Researcher: The target is a peptidyl-prolyl cis-trans isomerase: MSQARSGNTVRIHYTGRLADGTVFDSSDGKAPLEFTLGESQVIPGFEEAVTGMEPGQESTVTIPSDRAYGAHKSELVFDVPRAQFPEDLDPQVGQQLQMTNGDQTAVVTVAEVQDGSVKLDANHPLAGKDLTFDIALVEVS

The starting minibinder is: QYSLKYSDFYKENAKLLEKYYKKEFKEKGISRNNFNLLKEFIEKYAIDFYKKIKEGGEEYIKNLKFKKIQ

Co-folded model of the target and the binder:
């Protein structure tokens, strides 16, 4: 009945896809996602897409990266000599690794394996990507 | 997996950020449920870490250690 507005709590089913059709996340087979509009609980483009929807309404939206996980930042990409990896760890493109220096740690993704070095990427895996969501609004309260 | 609220990527980093930036988390209200603040702070941490790697040069890089995430 009421349209979803800032301050409302919404319950939503969704499926998120990359440009190539790959599903990166879905509520299918799970409880609906619950969040409150206007509290920055989800990516801003998703919040914008849900605002104004009514219970029972479905929508498909493509969210540009600057309204999703942001731009890919080249300063978060760097090379590390192959020798820094344990001999029994063979880095593979797409693999996530824990990187540690003393008490500091980060999660990085292997972007490229080069001769003698490994290119690592500390960006979010969805940074720089446009995201397409199928959205079904279940409830507004 | 990359849920709308947070992903395994942000989840691991959020625990580390809470350890290192406990005061800032409390003052700014950073939590698992505030995606934009969590994302902003994770990116700031990663940029600062990368700057230390770049500024520290070969000696700093020699101290980096890597392991698989299970």
């Amino acid at each position: 009945m009421s349209q979803a507005r800032s301050g409302n709590t919404v319950r939503i089913h969704y499926t998120g896809r990359l440009a190539d059709g790959t599903v990166f996340d879905s509520s299918d087979g799970k409880a609906p996602l619950e969040f409150t509009l206007g509290e920055s609980q989800v990516i801003p483009g998703f919040e914008e897409a849900v605002t104004g929807m009514e219970p029972g309404q479905e929508s498909t939206v493509t969210i540009p990266s600057d309204r999703a996980y942001g731009a890919h930042k080249s300063e978060l990409v760097f090379d590390v000599p192959r020798a820094q990896f344990p001999e029994d760890l063979d880095p593979q493109v797409g693999q996530q690794l824990q990187m540690t220096n003393g008490d500091q740690t980060a999660v990085v993704t292997v972007a490229e394996v080069q001769d003698g070095s490994v290119k690592l990427d500390a960006n979010h895996p969805l940074a720089g990507k446009d995201l397409t969501f199928d959205i079904a609004l279940v409830e507004v309260s | 997996q990359y849920s709308l609220k947070y992903s395994d990527f942000y989840k691991e980093n959020a625990k580390l950020l809470e350890k290192y930036y406990k005061k800032e988390f409390k003052e700014k209200g950073i939590s698992r449920n505030n995606f934009n603040l969590l994302k902003e702070f994770i990116e700031k941490y990663a940029i600062d870490f990368y700057k230390k790697i770049k500024e520290g040069g070969e000696e700093y890089i020699k101290n980096l250690k890597f392991k698989k995430i299970q």

Modeller: All structures and outcomes here are predictions rather than measurements, and real binding may differ.

Researcher: Binder Y10 touches target Y69 and H124, and binder F66 sits among target V80, Q84, F85, M99 and L120. What does Y10H/F66I do?

Modeller: Expected binding is about the same, so the start remains the running best. H10 keeps only target Y69, while I66 touches target F85, L97 and M99. A smaller hydrophobic residue apparently serves at 66.

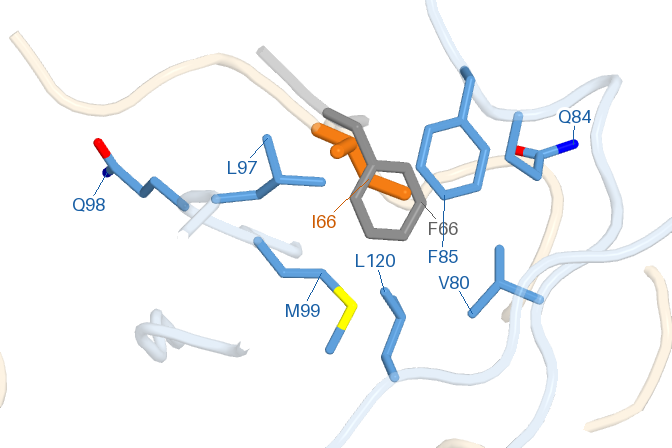
F66I near target V80, F85 and M99, with the old side chain gray, the new one orange and target residues blue. In every panel, a dashed line is a polar contact in that particular model; the text follows the consensus of the predictions, so the two can differ.

Researcher: And F35G/K52Q/N63I/K67L? F35 lies against target Q41 to I43 and Y69, K52 hydrogen-bonds to target Q104, N63 grazes target T100, and K67 pairs backbones with target Q98.

Modeller: This is expected to be a much weaker binder, with no reliable placement on the target. Losing the F35 ring to flexible glycine is a plausible cause, but is not isolated.

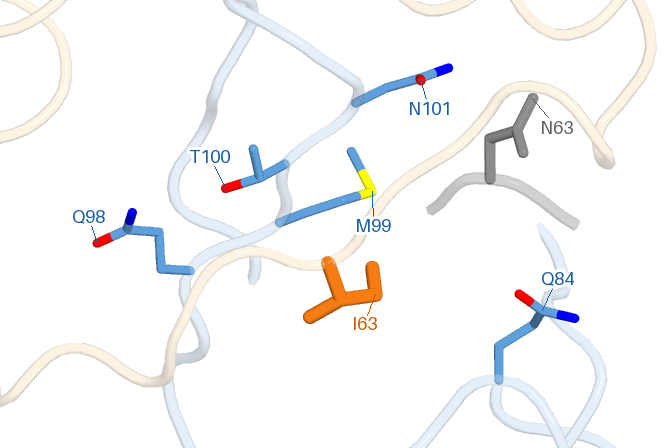
N63I, overlaid on the earlier pose, near target Q84, T100 and N101.

Researcher: What about Y20K/N33K? Y20, in helix 1, hydrogen-bonds to the target backbone at D103 and Q104; loop residue N33 skims target S40 and Q41.

Modeller: Expected to be a stronger binder, it becomes the running best. K20 keeps the bond to target D103, whose negative charge probably suits lysine. K33 stays peripheral.

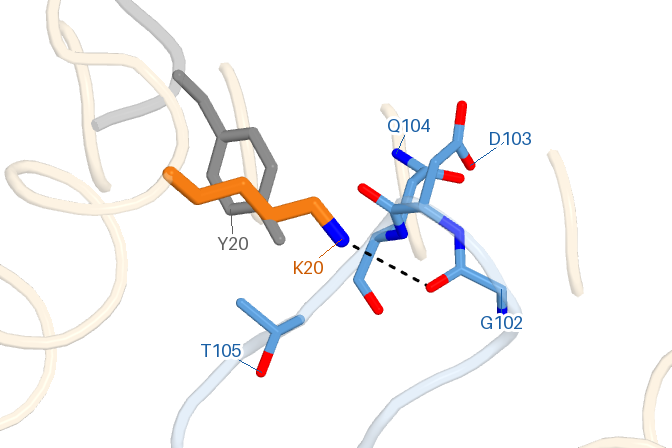
Y20K beside target D103 and Q104.

Researcher: A46, in helix 2, scarcely reaches target L76 and A122, and strand residue K65 pairs backbones with target T100. How does A46L/K65V fare?

Modeller: It is expected to be a much stronger binder, and both mutations carry forward. L46 rests against target A122, perhaps filling space that alanine leaves empty, while V65 keeps the pairing. Their contributions cannot be separated.

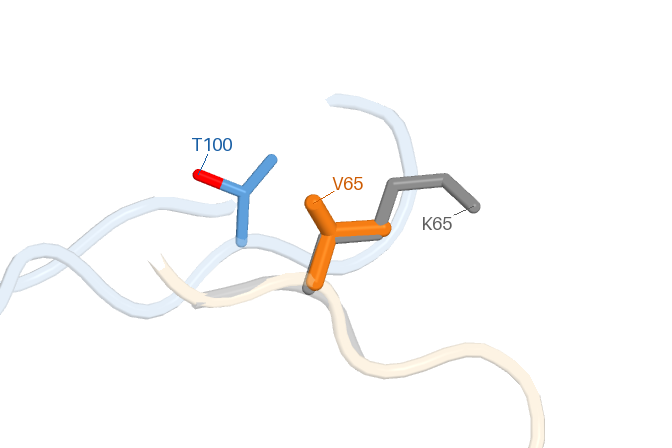
K65V beside target T100.

Researcher: And N63L/F66Q? N63 is marginal, while F66 occupies the patch around target V80, F85 and L120.

Modeller: A much weaker binder is expected. L63 meets target M99, but Q66 leaves the patch and only brushes target Q98. Unlike isoleucine, polar glutamine seems unable to cover this greasy surface.

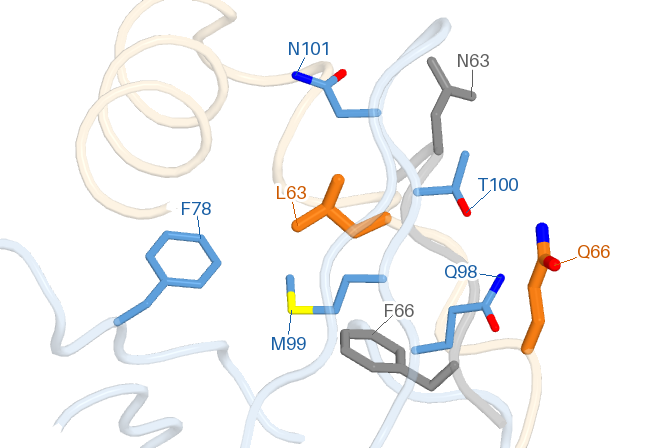
N63L/F66Q near target Q98 and M99, with the old binder overlaid on the new pose.

Researcher: What of K5F/V65K? Loop residue K5 has no lasting contact, and V65 pairs with target T100.

Modeller: That variant is expected to be a much weaker binder. F5 grazes target H124 and K65 keeps the pairing. Binder Y6 and N13 lose hydrogen bonds to target H124 and V107, which may contribute.

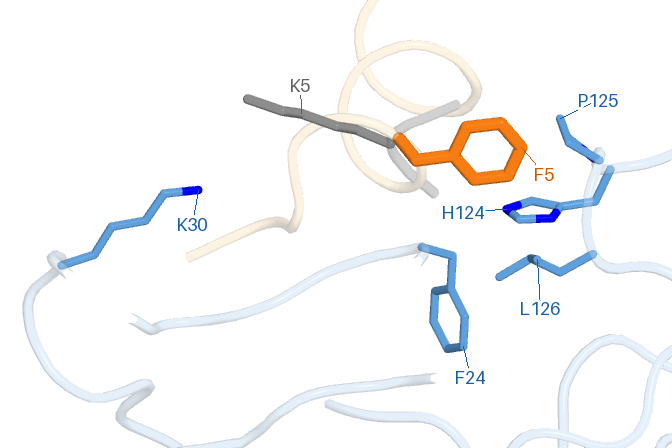
K5F near target F24 and H124.

Researcher: Y10 touches target Y69 and H124, and L46 touches target A122. What happens with Y10F/L46F?

Modeller: The expectation is a much weaker binder. F10 keeps both contacts, but F46 shifts to target A106, and binder K20 loses its salt bridge to target D103. The ring at 46 may be too bulky, though the missing Y10 hydroxyl could also matter.

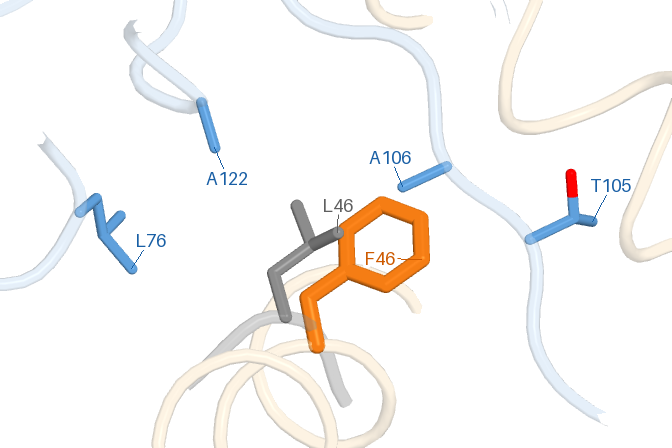
L46F near target L76, A106 and A122.

Researcher: And F9Y/V65K? F9, in helix 1, lies against target V107 and A122 to P125; V65 pairs with target T100.

Modeller: It is expected to be a much weaker binder. K65 stays paired, while Y9 hydrogen-bonds to the target backbone at A122 but loses target V107. A hydroxyl may fit poorly there, although it is not tested alone.

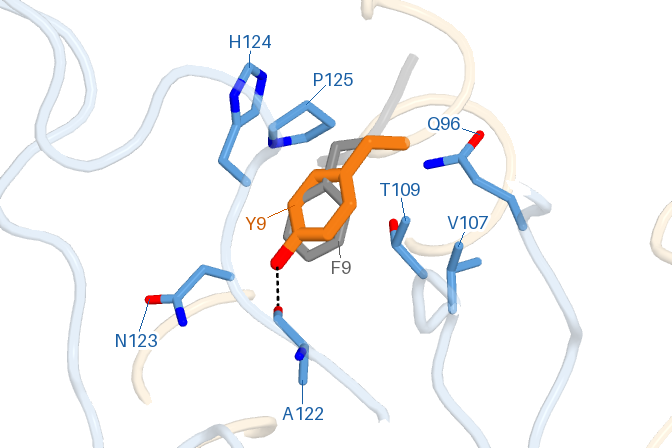
F9Y among target V107, A122 and H124.

Researcher: What about L17I/K33N/Y50V/V65K? L17 and K33 are marginal, and V65 pairs with target T100. Y50, in helix 2, touches target L76 to F78, M99, V108 and A122, and hydrogen-bonds to the target backbone at L120.

Modeller: This is expected to be a stronger binder and becomes the running best. V50 keeps just target L76 and F78, I17 and N33 stay marginal, and K65 stays paired. Binder Y60 and L64 gain hydrogen bonds to target N101 and Q84, but they also do in K5F/V65K, so the contacts don't explain the gain. Lysine at 65 is evidently tolerable here.

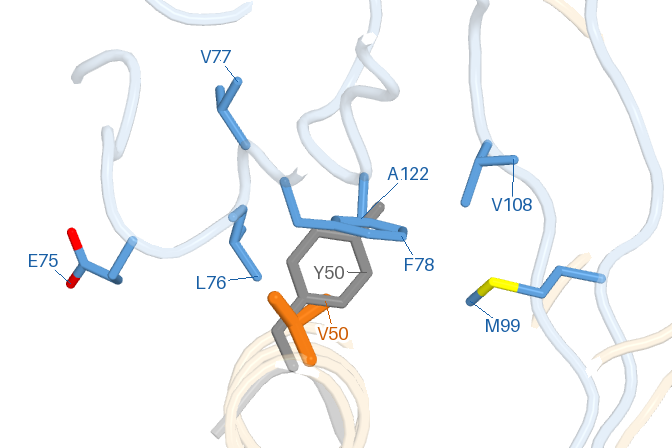
Y50V near target L76, F78 and M99.

Researcher: K5 has no stable partner, and N36 hydrogen-bonds to target S40. How does K5F/N36D compare?

Modeller: An equally strong binder is expected, roughly, so neither mutation is kept. F5 finds no partner either, and the similarly shaped D36 preserves the bond.

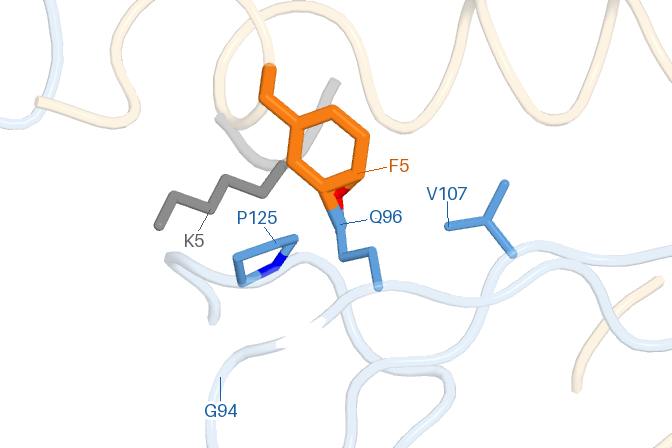
K5F with target Q96, V107 and P125.

Researcher: And K5R/K20N/E43M/K52G? K5 is free, K20 and E43 form salt bridges with target D103 and K73, and K52 skims target Q104.

Modeller: It is expected to be a weaker binder. R5 touches target L33, N20 bonds to the target backbone at D103, M43 meets target K73 and L76, and G52 has no partner. Losing both salt bridges is a likely cost, and glycine may loosen helix 2.

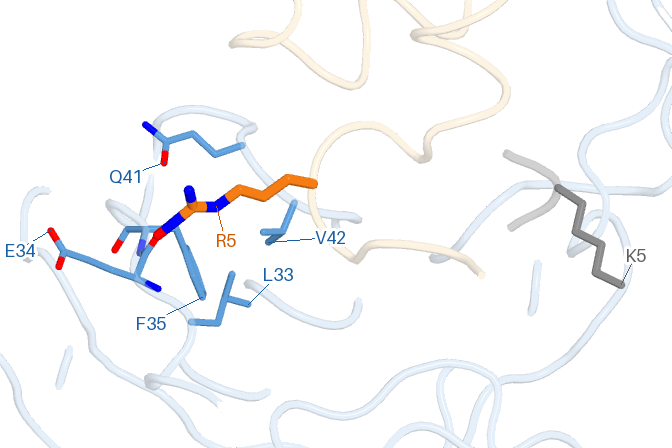
K5R near target L33 and E34, with the old binder overlaid on the new pose.

Researcher: What does L4M/Y6W do? L4 has no lasting contact; Y6 touches target F24 and L126, and its backbone bonds to target H124.

Modeller: Expected binding hardly changes, and the running best stands. M4 grazes target D25, while W6 keeps the backbone bond and covers target P125 and L126. This loop seems accommodating.

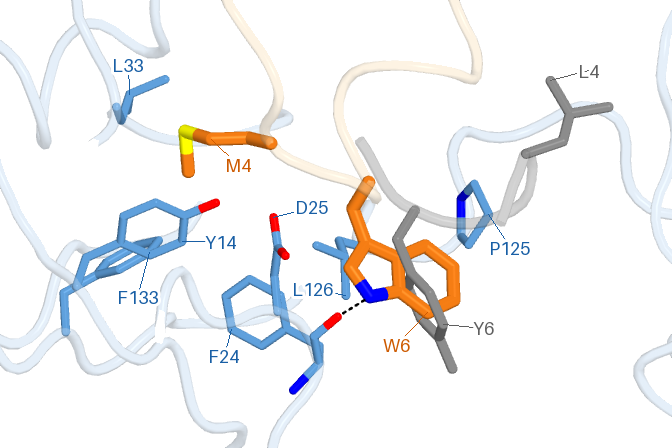
L4M/Y6W near target D25, P125 and L126.

Researcher: N33 skims target E39 to Q41, and L46 now only brushes target L76, A106 and A122. What about N33L/L46D?

Modeller: A weaker binder is expected. L33 has no partner, and D46 brushes the same nonpolar residues, where a charge is probably unwelcome. Binder N13 also loses target V107.

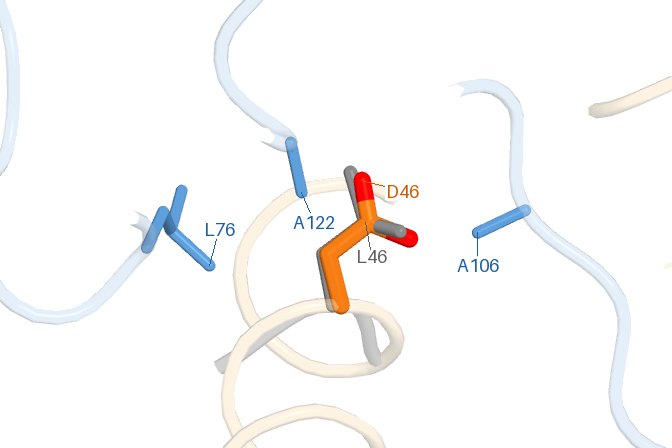
L46D among target L76, A106 and A122.

Researcher: And Y6I/Y10W/K67Y/I69W? Y6 touches target F24 and L126, Y10 target H124, K67 target Q98, and I69 target Q96 to Q98 and V107.

Modeller: It is expected to be a comparable binder and is not carried forward. I6 touches target F24 and P125, W10 adds target Y69, Y67 stays paired with target Q98, and W69 adds a backbone bond to target Q96. Largely preserved packing and pairing may explain the tolerance.

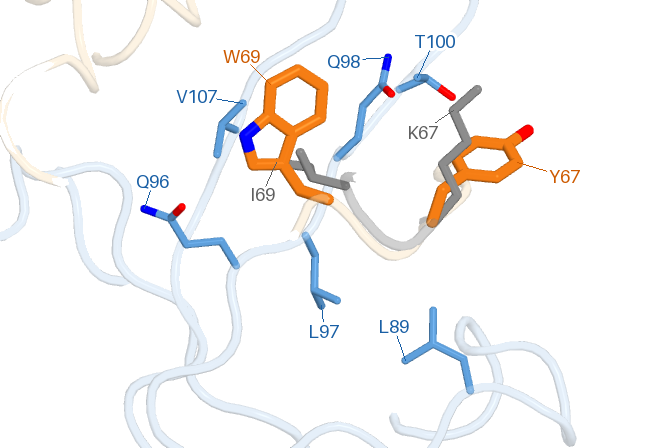
K67Y/I69W along target Q96, Q98 and T100.

Researcher: What of K5Y/N13K? K5 is free, while N13, in helix 1, rests on target V107 and hydrogen-bonds to its backbone.

Modeller: This variant is expected to be a much weaker binder. Y5 reaches target L33 and E34. K13 keeps the hydrogen bond, but neither it nor binder F9 nestles against target V107 any longer, suggesting that helix 1 is less well seated.

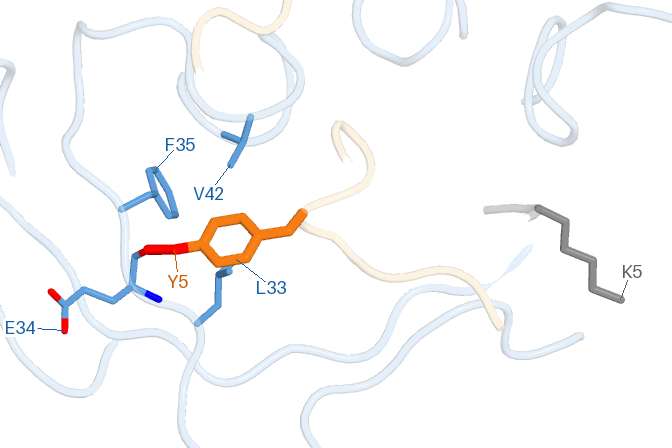
K5Y near target L33 and E34, with the old binder overlaid on the new pose.

Researcher: How about F9S/N13Y/K39L/K54N? F9 touches target V107 and N123 to P125, N13 target V107, and K39 target Y69. K54 bonds to the target backbone at E75 and V77.

Modeller: A much weaker binder is expected. S9 trades the ring's packing for a bond to target Q96, Y13 lies along target T105 to V107, and L39 keeps its contact. Y13 and N54 lack the old hydrogen bonds, so several losses probably add up.

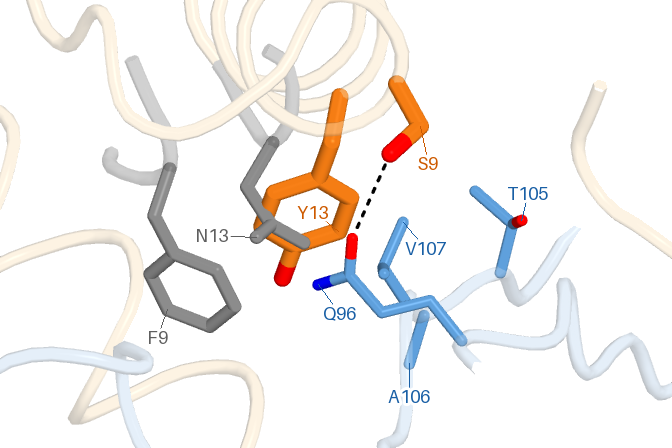
F9S/N13Y near target Q96 and V107, with the old binder overlaid on the new pose.

Researcher: And F49Y/V50Y/L64S/I69G? F49 and L64 both touch target M99 and N101, V50 touches target L76 and F78, and I69 covers target Q96 to Q98 and V107.

Modeller: It is expected to be a much weaker binder. Y49 and S64 hydrogen-bond to target N101 but stop packing against target M99. Y50 adds target A122, and G69 offers only a backbone bond to target Q96. The new polar bonds seemingly fail to repay the lost hydrophobic contact.

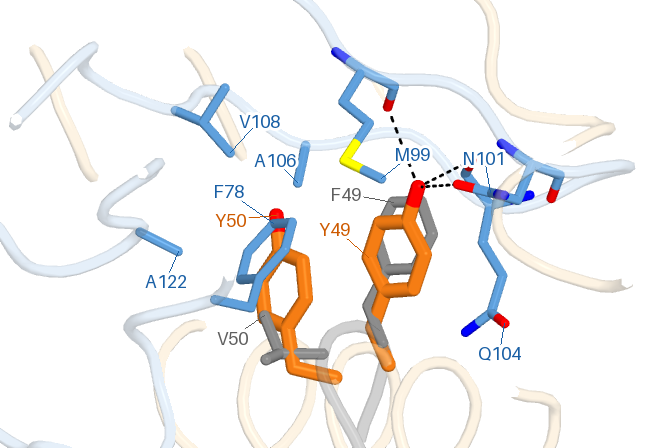
F49Y/V50Y near target F78, M99 and N101.

Researcher: Y2 touches target K30, and I17 grazes target T105. What does Y2W/I17V do?

Modeller: A similar binder is expected, leaving the running best in place. W2 moves to target Q96 and V17 remains marginal, so neither position appears decisive.

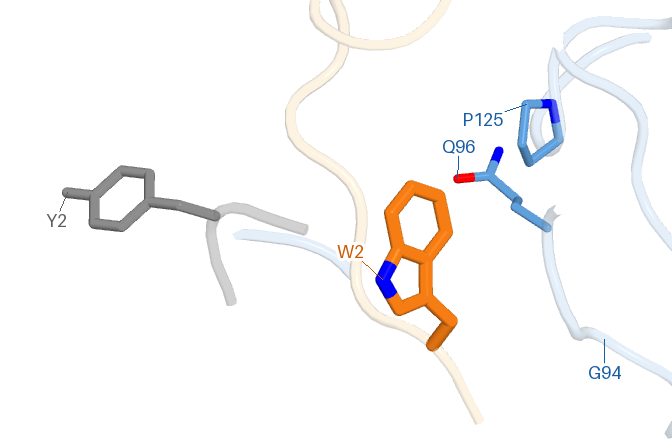
Y2W near target Q96, with the old binder overlaid on the new pose.

Researcher: Which design is best overall?

Modeller: The one carrying L17I/Y20K/A46L/Y50V, expected to be a much stronger binder than the start: QYSLKYSDFYKENAKLIEKKYKKEFKEKGISRNNFNLLKEFIEKYLIDFVKKIKEGGEEYIKNLKFKKIQ

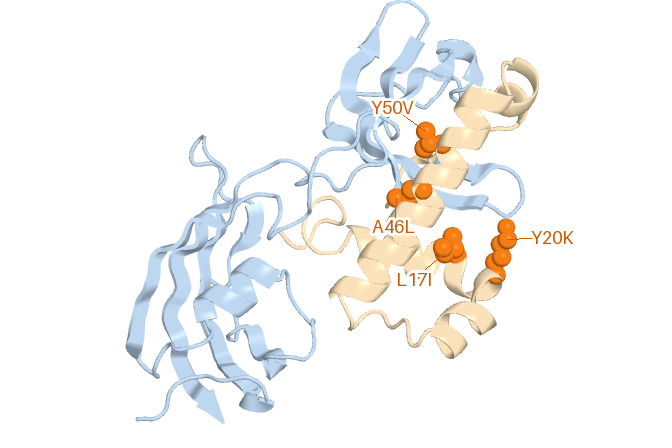
The final complex, with the target pale blue, the binder pale orange and side chains that differ from the start as orange spheres.

Researcher: What does this target want from a binder?

Modeller: Because mutations come in groups, each preference is an inference. The predictions favor hydrophobic anchors: F9 against target V107 and P125, F35 against target I43 and Y69, F49 and L64 against target M99, and phenylalanine or isoleucine at 66 against target F85. Leucine suits binder position 46, and valine suffices at 50.

Around these, they favor binder K20 and E43 opposite target D103 and K73, hydrogen bonds from binder N13 and K54 to the target backbone, and a strand pairing binder 65 and 67 with target T100 and Q98. Binder positions 2, 4 and 6 look permissive. The predictions disfavor polar residues or glycine at the anchors, a ring or negative charge at 46, and removing the salt bridges.